# Nanobody mutants against a Roadblock/LAMTOR2 protein

The target was a Roadblock/LAMTOR2 domain-containing protein from Flavobacteriales.

Target sequence: MVDLNILVAETGADSGLIFSIDGILIESYNLEYDGNVAAMIGMILKMSLELSEDLNKGDLKQLMIKNCDGIVVANKDHNDNCIALLSKDLSKMGLLLRKMDTIFNN

Starting nanobody, numbered sequentially rather than by an antibody scheme: QVQLQESGGGLVQAGGSLRLSCAASGITISNNYLAWYRQTPGKQRERIAIINPEGYALYVDSVKGRFTISRDDAKNTMYLQMNSLIPEDTAVYYCNLRYKEGVKQEDFWGRGTQVTVSS

Folding the sequences together gives this model.
């Protein structure tokens, strides 16, 4: 299990959380309402997984929400353990996506 | 002042078991996140288990199925049950309490307890 403090520092994210896809918060960094965020991202990941399966695109690996003033990148593993990173700096998108892929593809 | 004190470390033969305890004082463990870390000489400290306030736990792959983190909020103590020990488990084990107030967080650490697994 990656230490969230280290991951945030390495990626330059502002906030992060570790949670189960069922929305159970395990750990957060610099995030208000972290339990609610875990629940909401968990639901979004579940819906995204169902969509990916319905479209025959295979198992869900990574989700990105790109907003006007920020991004959320969330990955899940084969046990439905999840990490999400949040950044208000859109220039960090490539690094966040790549680092999260590396952590979850090993 | 906050203090975490590990106990239960020692020398054990491969295949054996140990139970580590971490007693907290100056802070309640209730509603806080608890973890165990370990460190071998020349390597970075590794978080091997974490447990949330509701008792949901996660483990690194190297200890999953062999180690169990638990908490007893009434006794203000957390535990690490270590089964099927192997020489690679030899390390200093540290307990950690992460206190959060809004976005502020503060980590409290124990002094560590040595676990040595002989072949």
């Amino acid at each position: 299990m990656v230490d969230l403090n280290i991951l945030v520092a390495e990626t330059g994210a502002d906030s992060g959380l570790i949670f189960s896809i069922d929305g159970i918060l395990i750990e957060s960094y610099n995030l208000e309402y972290d339990g609610n965020v875990a629940a909401m991202i968990g639901m979004i990941l579940k819906m995204s997984l169902e969509l990916s399966e319905d479209l025959n695109k295979g198992d869900l690996k990574q989700l990105m929400i790109k907003n006007c003033d920020g991004i959320v990148v969330a990955n899940k593993d084969h046990n439905d353990n999840c990490i999400a990173l949040l950044s208000k700096d859109l220039s960090k998108m490539g690094l966040l996506l790549r680092k999260m892929d590396t952590i979850f593809n090993n | 002042q906050v203090q975490l004190q590990e106990s239960g470390g020692g020398l054990v033969q491969a295949g054996g078991s140990l139970r580590l305890s971490c007693a907290a004082s100056g802070i309640t463990i209730s509603n806080n996140y608890l973890a165990w870390y370990r460190q071998t000489p020349g390597k970075q400290r590794e978080r091997i288990a974490i447990i949330n306030p509701e008792g949901y736990a996660l483990y690194v792959d190297s200890v999953k199925g062999r180690f169990t983190i638990s908490r007893d909020d009434a006794k203000n103590t957390m535990y690490l049950q270590m089964n099927s020990l192997i020489p690679e488990d030899t390390a200093v084990y540290y307990c950690n309490l992460r206190y959060k107030e809004g976005v502020k967080q503060e980590d409290f650490w124990g002094r560590g307890t040595q676990v040595t697994v002989s072949s």

All structures and outcomes here were computational predictions, not measurements from an assay.

## 1. Tyr33Val, Gly55Ser and Gln105Gly

Together, Tyr33Val, Gly55Ser and Gln105Gly gave a large predicted gain, and this mutant became the running best. In CDR1, Tyr33 had rested against target Ile26 and Glu27, which the smaller valine only grazed. In CDR3, Gly105 gave up the glutamine's hydrogen bond to target Asn5, while position 55 in CDR2 made no lasting contact either way.

Elsewhere, binder Lys100 lost its hydrogen bond to the backbone of target Ser28, and binder Val103 gained a backbone-to-backbone one with target Asn30. The smaller residues may have let CDR3 settle differently, but no single mutation could be credited.

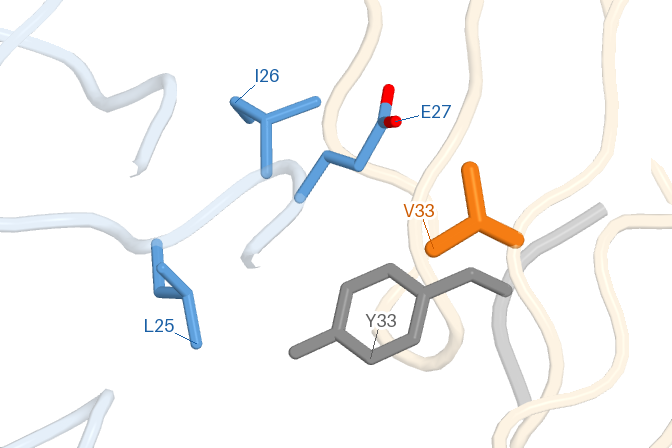
Tyr33Val, with the old side chain in gray, the new one in orange, and target Leu25, Ile26 and Glu27 in blue. The close-ups each come from a single predicted structure, whose polar contacts are dashed; the text goes by what most predictions agree on, which may be fewer bonds.

## 2. Asn52Asp

Asn52Asp was predicted to be severely damaging. This CDR2 asparagine had hydrogen-bonded to the backbone of target Leu25 and leaned on target Ile26, and the mutant could not be placed reliably. Aspartate has a similar shape but lacks the amide's hydrogen-bond donor, so it probably broke that bond while putting a charge beside a hydrophobic patch.

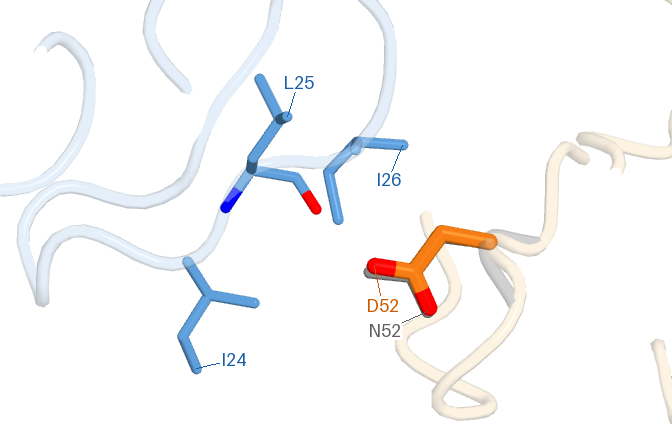
Asn52Asp laid onto the earlier design's pose, beside target Ile24, Leu25 and Ile26.

## 3. Tyr59Lys, Gly105Tyr and Asp107Glu

The mutant carrying Tyr59Lys, Gly105Tyr and Asp107Glu was predicted to bind worse than the running best. In CDR2, Lys59 lost a faint contact with target Met1. In CDR3, Tyr105 brushed target Glu27 and Ser28 instead of Asn5. Binder Asp107 had sat near the like charge of target Asp3, whereas Glu107 made no steady contact, but any relief was evidently outweighed.

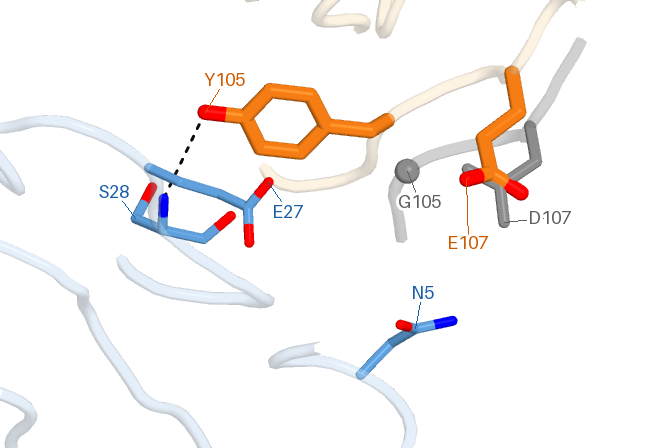
Gly105Tyr and Asp107Glu with target Asn5, Glu27 and Ser28.

## 4. Glu54Asn, Lys100Tyr and Val103Gly

Glu54Asn, Lys100Tyr and Val103Gly produced a large predicted loss, with no dependable model of the complex. Binder Lys100 had formed a salt bridge with target Asp34, which tyrosine cannot do, and a hydrogen bond with target Ser28. Binder Val103 had lain against target Asn30. Since Glu54 in CDR2 had no stable contact, the CDR3 mutations were the likelier causes.

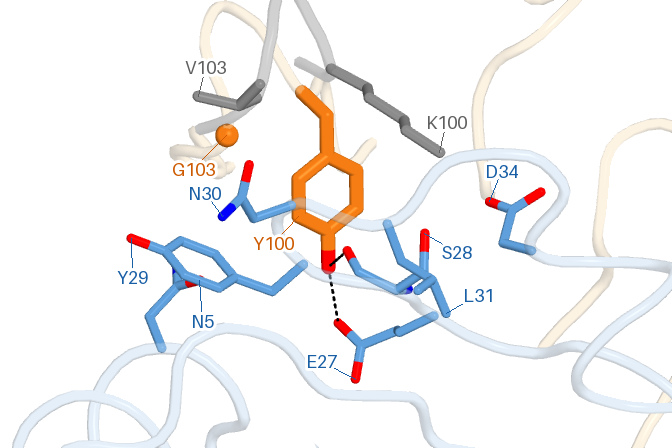
Lys100Tyr and Val103Gly with target residues including Ser28, Asn30 and Asp34.

## 5. Arg98Asp

Arg98Asp was predicted to be strongly deleterious. From CDR3, the arginine had formed salt bridges with target Asp3 and Glu27 and touched target Asn5. The mutant had no trustworthy binding position, probably because an acid facing these carboxylates turned attraction into repulsion.

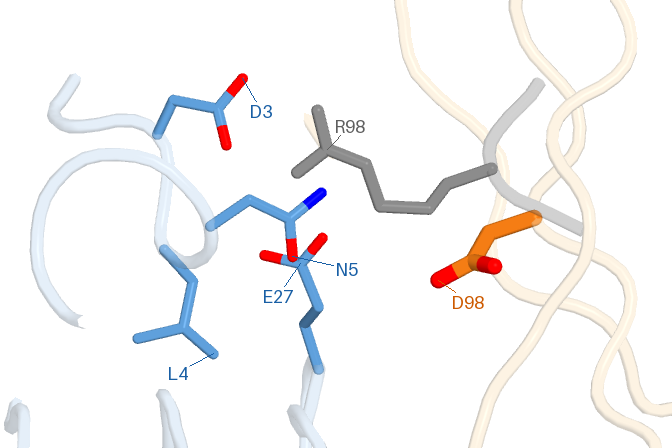
Arg98Asp with target Asp3, Leu4, Asn5 and Glu27.

## 6. Lys104Ile

With Lys104Ile, the nanobody was predicted to bind worse. The CDR3 lysine had only skimmed target Tyr29, whereas the isoleucine settled against target Asn30, and binder Val103 gained contact with target Glu32. The added contacts did not explain the loss.

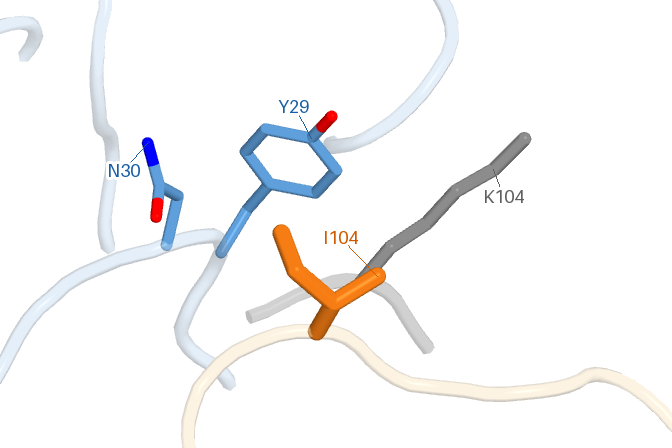
Lys104Ile with target Tyr29 and Asn30.

## 7. Arg98Met, Gly105Asp and Asp107Trp

Combining Arg98Met, Gly105Asp and Asp107Trp in CDR3 led to a large predicted loss. Met98 still reached target Glu27 but could not replace the arginine's salt bridges. Trp107 lay against target Asn5, and Asp105 lightly met target Ser28, Tyr29 and Asn30.

Binder Lys100 also lost its salt bridge to target Asp34, and binder Arg47 and Asp61 lost hydrogen bonds to target Met1 and Asn79, respectively. New packing apparently could not make up for the missing polar interactions.

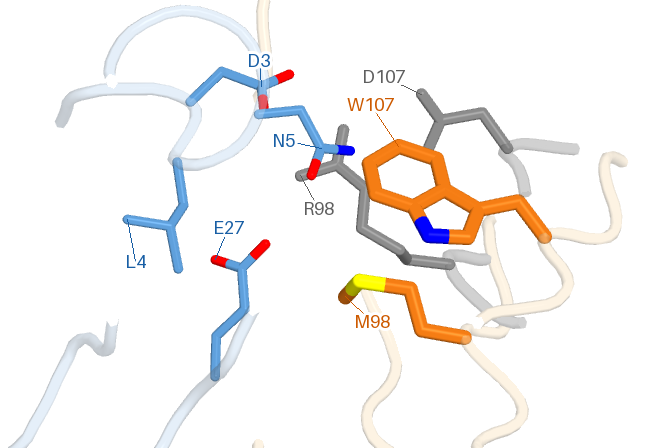
Arg98Met and Asp107Trp with target Asp3, Leu4, Asn5 and Glu27.

## 8. Asn52Gln, Tyr56Trp and Tyr59Asn

The CDR2 mutations Asn52Gln, Tyr56Trp and Tyr59Asn were predicted to be highly damaging and left the binding position uncertain. Glutamine kept the amide but may have been too long to preserve the bond to the backbone of target Leu25. Binder Tyr56 had rested on target Ile24, where tryptophan would need more room, and binder Tyr59 had merely grazed target Met1. Their effects could not be separated.

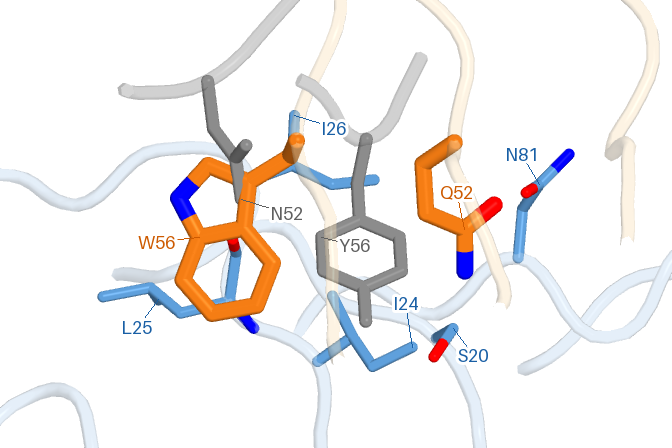
Tyr56Trp and Asn52Gln with target residues including Ile24, Leu25 and Ile26.

## 9. Tyr59Val

Tyr59Val was predicted to be advantageous and was carried forward in the running best. Both side chains made only glancing contact with target Met1. Binder Leu58 lost its contact with that methionine, while binder Lys104 gained one with target Asn30. The benefit may therefore have been indirect, as the contacts at position 59 did not account for it.

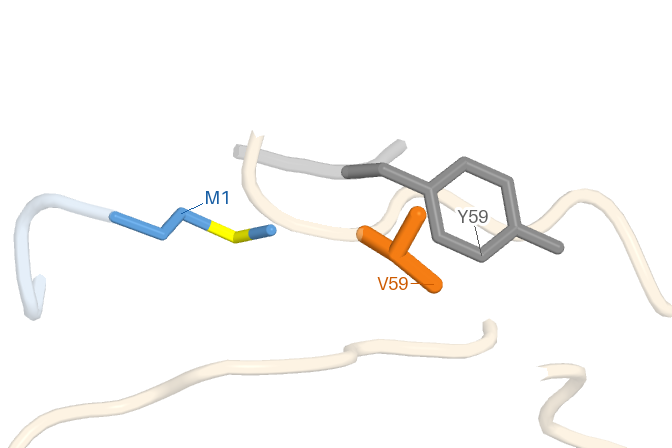
Tyr59Val with target Met1.

## 10. Val33Thr, Lys104Thr and Gly105Tyr

Val33Thr, Lys104Thr and Gly105Tyr amounted to a predicted loss. Tyr105 hydrogen-bonded to target Asn5 and lay against it and target Tyr29. However, Thr33 traded the valine's contact with target Glu27 for a faint one with Ile26, Thr104 let go of target Asn30, and binder Arg98 no longer rested on target Asn5. These losses may have outweighed the tyrosine's new contacts.

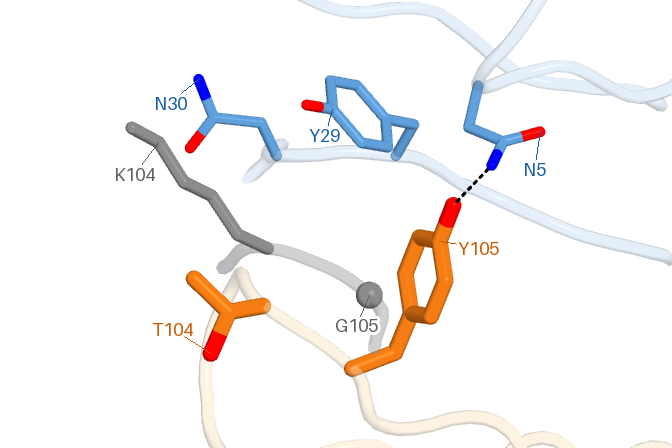
Gly105Tyr and Lys104Thr with target Asn5, Tyr29 and Asn30.

## 11. Asp107Asn

The Asp107Asn mutant was predicted to bind far worse. Either residue only brushed target Asn5, so direct contacts offered no explanation. Binder Tyr56 gained contact with target Ser20, while binder Arg98 lost its contact with target Asn5. One possibility is that the aspartate had helped to position that arginine within CDR3.

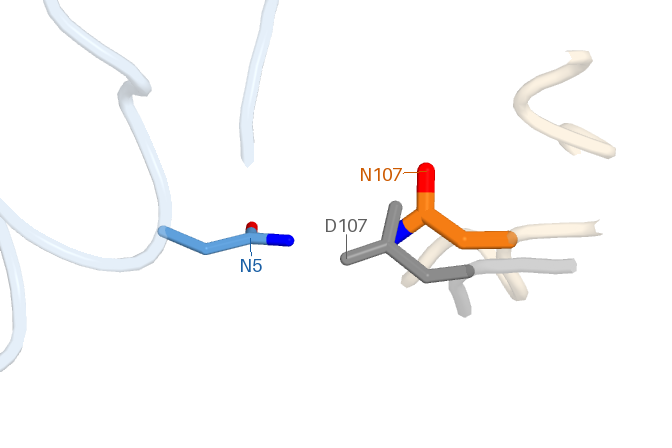
Asp107Asn with target Asn5.

## 12. Val33Ile, Tyr56Trp and Arg98Ile

Val33Ile, Tyr56Trp and Arg98Ile were predicted to be strongly deleterious, and no reliable complex emerged. Isoleucine could not supply Arg98's salt bridges to target Asp3 and Glu27, a plausible cause. Extra bulk may also have hurt where binder Val33 had met target Glu27 and binder Tyr56 had covered target Ile24 and Ile26.

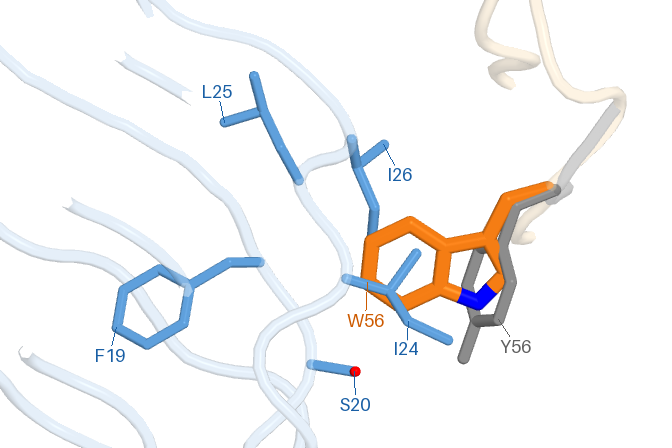
Tyr56Trp laid onto the earlier design's pose, with target residues including Ser20, Ile24 and Ile26.

## 13. Leu58Glu, Val103Glu and Gly105Ser

Introducing Leu58Glu, Val103Glu and Gly105Ser caused a large predicted loss and left the nanobody without a convincing placement. Leu58 in CDR2 had sat against target Ile26 and Asn81, binder Val103 against target Asn30, and binder Gly105 loosely beside target Asn5 and Tyr29. The glutamates probably sacrificed hydrophobic packing while adding negative charge near an already acidic surface.

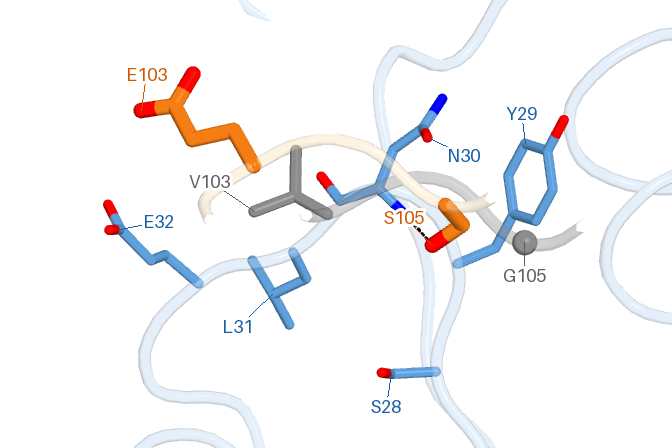
Val103Glu and Gly105Ser with the target stretch from Ser28 to Glu32.

## 14. Ile50Leu, Leu58Ile and Gly105Lys

The combination of Ile50Leu, Leu58Ile and Gly105Lys was predicted to be damaging. In CDR2, Ile50 had touched target Met1, Ile26 and Glu27, but leucine reached only Ile26. Ile58 kept its predecessor's contacts and added target Met1, and Lys105 hydrogen-bonded to the backbone of target Ser28.

Binder Tyr56 and Lys64 gained contacts too, but binder Val60, Arg98 and Lys104 lost theirs with target Met1, Asn5 and Asn30, respectively. The interface seemed to have shifted into a poorer fit.

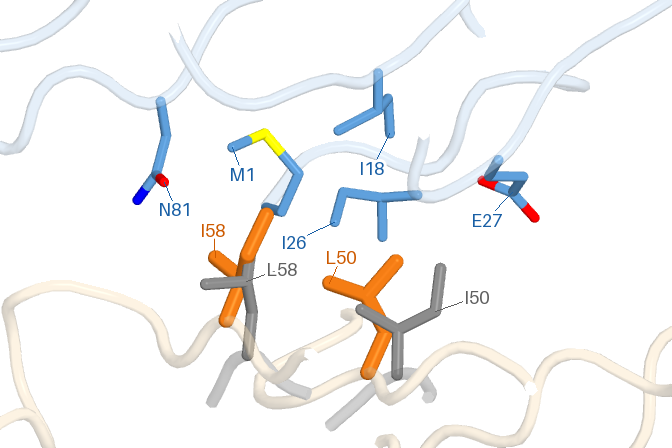
Leu58Ile and Ile50Leu with target residues including Met1, Ile26, Glu27 and Asn81.

## 15. Arg98Lys, Lys100Arg and Asp107Asn

With Arg98Lys, Lys100Arg and Asp107Asn, predicted binding was far worse. Lys98 kept the salt bridge to target Glu27 but not the one to Asp3, suggesting that arginine's broader charged group was needed to span both. Arg100 still paired with target Asp34, and Asn107 still grazed target Asn5, while binder Arg47 lost its backbone bond to target Met1. Asp107Asn had caused a large predicted loss alone, so the cost of the other mutations remained unclear.

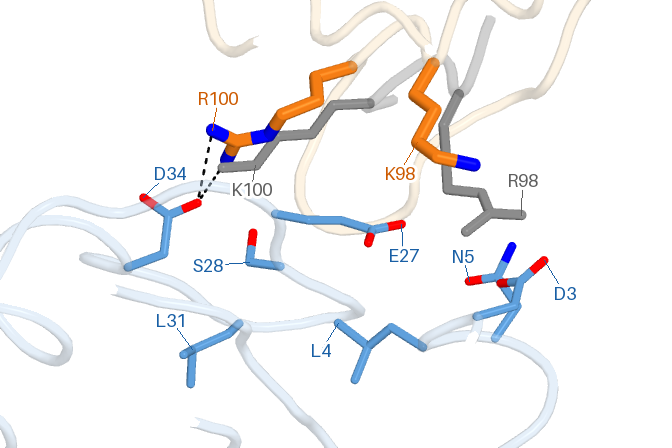
Arg98Lys and Lys100Arg with target residues including Asp3, Glu27 and Asp34.

## 16. Val33Tyr, Asn52Thr and Gly105Pro

Val33Tyr, Asn52Thr and Gly105Pro were predicted to be severely deleterious, giving no credible bound arrangement. Thr52 may have been too short to bond with the backbone of target Leu25. Tyrosine also restored bulk beside target Glu27, and proline would restrict the CDR3 backbone near target Asn5, so any of the three could have contributed.

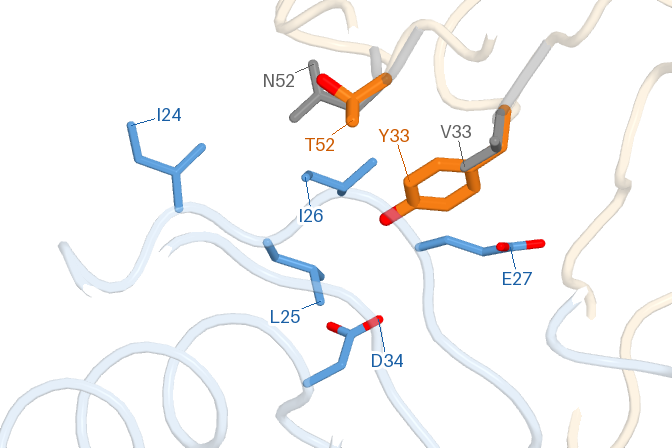
Asn52Thr and Val33Tyr laid onto the earlier design's pose, with target residues including Leu25, Ile26 and Glu27.

## 17. Asn52Glu

Asn52Glu brought a large predicted loss, and the complex could not be modelled with confidence. Like aspartate, glutamate has no side-chain donor to offer the backbone of target Leu25 and would put a charge beside target Ile26. Both single mutants pointed to a preference for a neutral hydrogen-bond donor here.

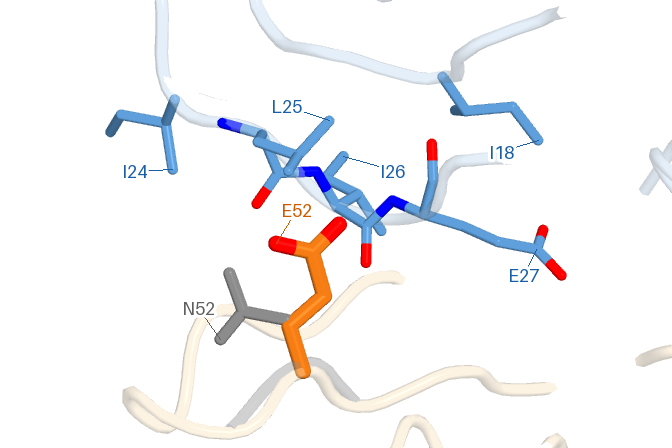
Asn52Glu laid onto the earlier design's pose, with target residues including Ile24, Leu25 and Ile26.

## 18. Asn31Gly

Asn31Gly was predicted to be neutral and was not carried forward. This CDR1 position had no persistent target contact before or after, which probably explains why removing its side chain was tolerated.

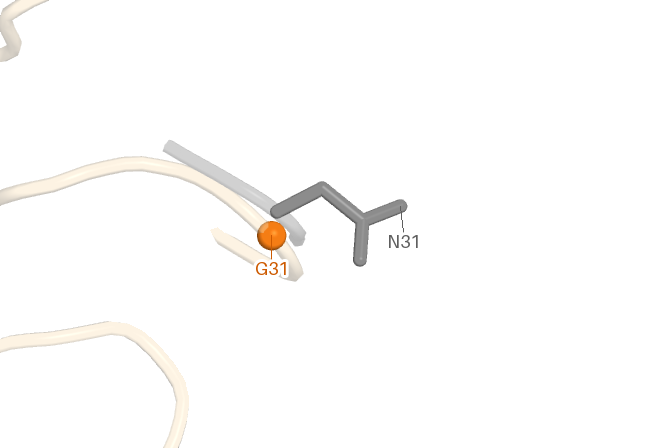
Asn31Gly, with no target residue close enough to be drawn.

## 19. Val59Met, Val103Ala and Lys104Pro

Val59Met, Val103Ala and Lys104Pro were predicted to be beneficial, and the mutant became the running best. Met59, like the valine, only skimmed target Met1. Ala103 gave up both the packing and the backbone bond with target Asn30, but Pro104 lay against target Tyr29 as well as Asn30. Proline may have steadied CDR3 in a useful shape, although its effect was not isolated.

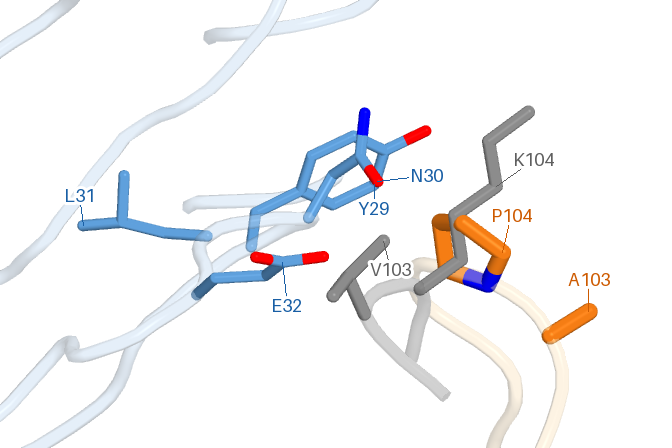
Lys104Pro and Val103Ala with target Tyr29, Asn30, Leu31 and Glu32.

## The final design

Mutant 19 was the best overall, with a confidently modelled interface and a large predicted gain over the start. It differed from the starting nanobody by Tyr33Val, Gly55Ser, Tyr59Met, Val103Ala, Lys104Pro and Gln105Gly.

Final sequence: QVQLQESGGGLVQAGGSLRLSCAASGITISNNVLAWYRQTPGKQRERIAIINPESYALMVDSVKGRFTISRDDAKNTMYLQMNSLIPEDTAVYYCNLRYKEGAPGEDFWGRGTQVTVSS

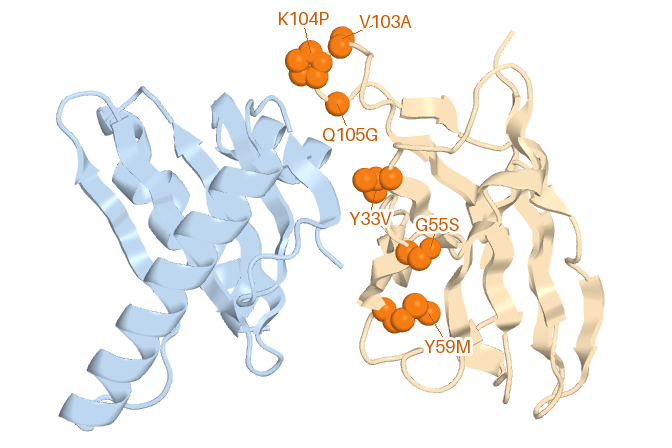
The whole final complex, with the target in pale blue, the binder in pale orange, and side chains that differ from the start as orange spheres.

## What this target wants from a binder

The predictions favored positive charges facing the target's acids. Binder Arg98 bridged target Asp3 and Glu27, and binder Lys100 paired with target Asp34. In the nanobody framework, Arg47 engaged target Glu27 and the backbone of Met1 and Val2, and Tyr37 hydrogen-bonded to target Asp3, although neither was varied.

Around target Met1, Ile24 and Ile26, they favored hydrophobic packing from binder Ile50, Tyr56, Leu58 and Val60, with binder Asn52 bonding to the backbone of target Leu25. Compact residues completed the best model: Val33 against target Glu27, Pro104 against target Tyr29 and Asn30, and Gly105 bonding through its backbone to target Asn5.

The predictions argued against replacing binder Asn52 or Arg98, especially with acids, and against neutralizing binder Asp107 despite its scant target contact. Tryptophan at binder position 56 and replacements for Gly105 appeared only in predicted losses, though always alongside other mutations. Extra contacts were not enough in themselves, and the favored designs all kept the central salt bridges and the Asn52 hydrogen bond.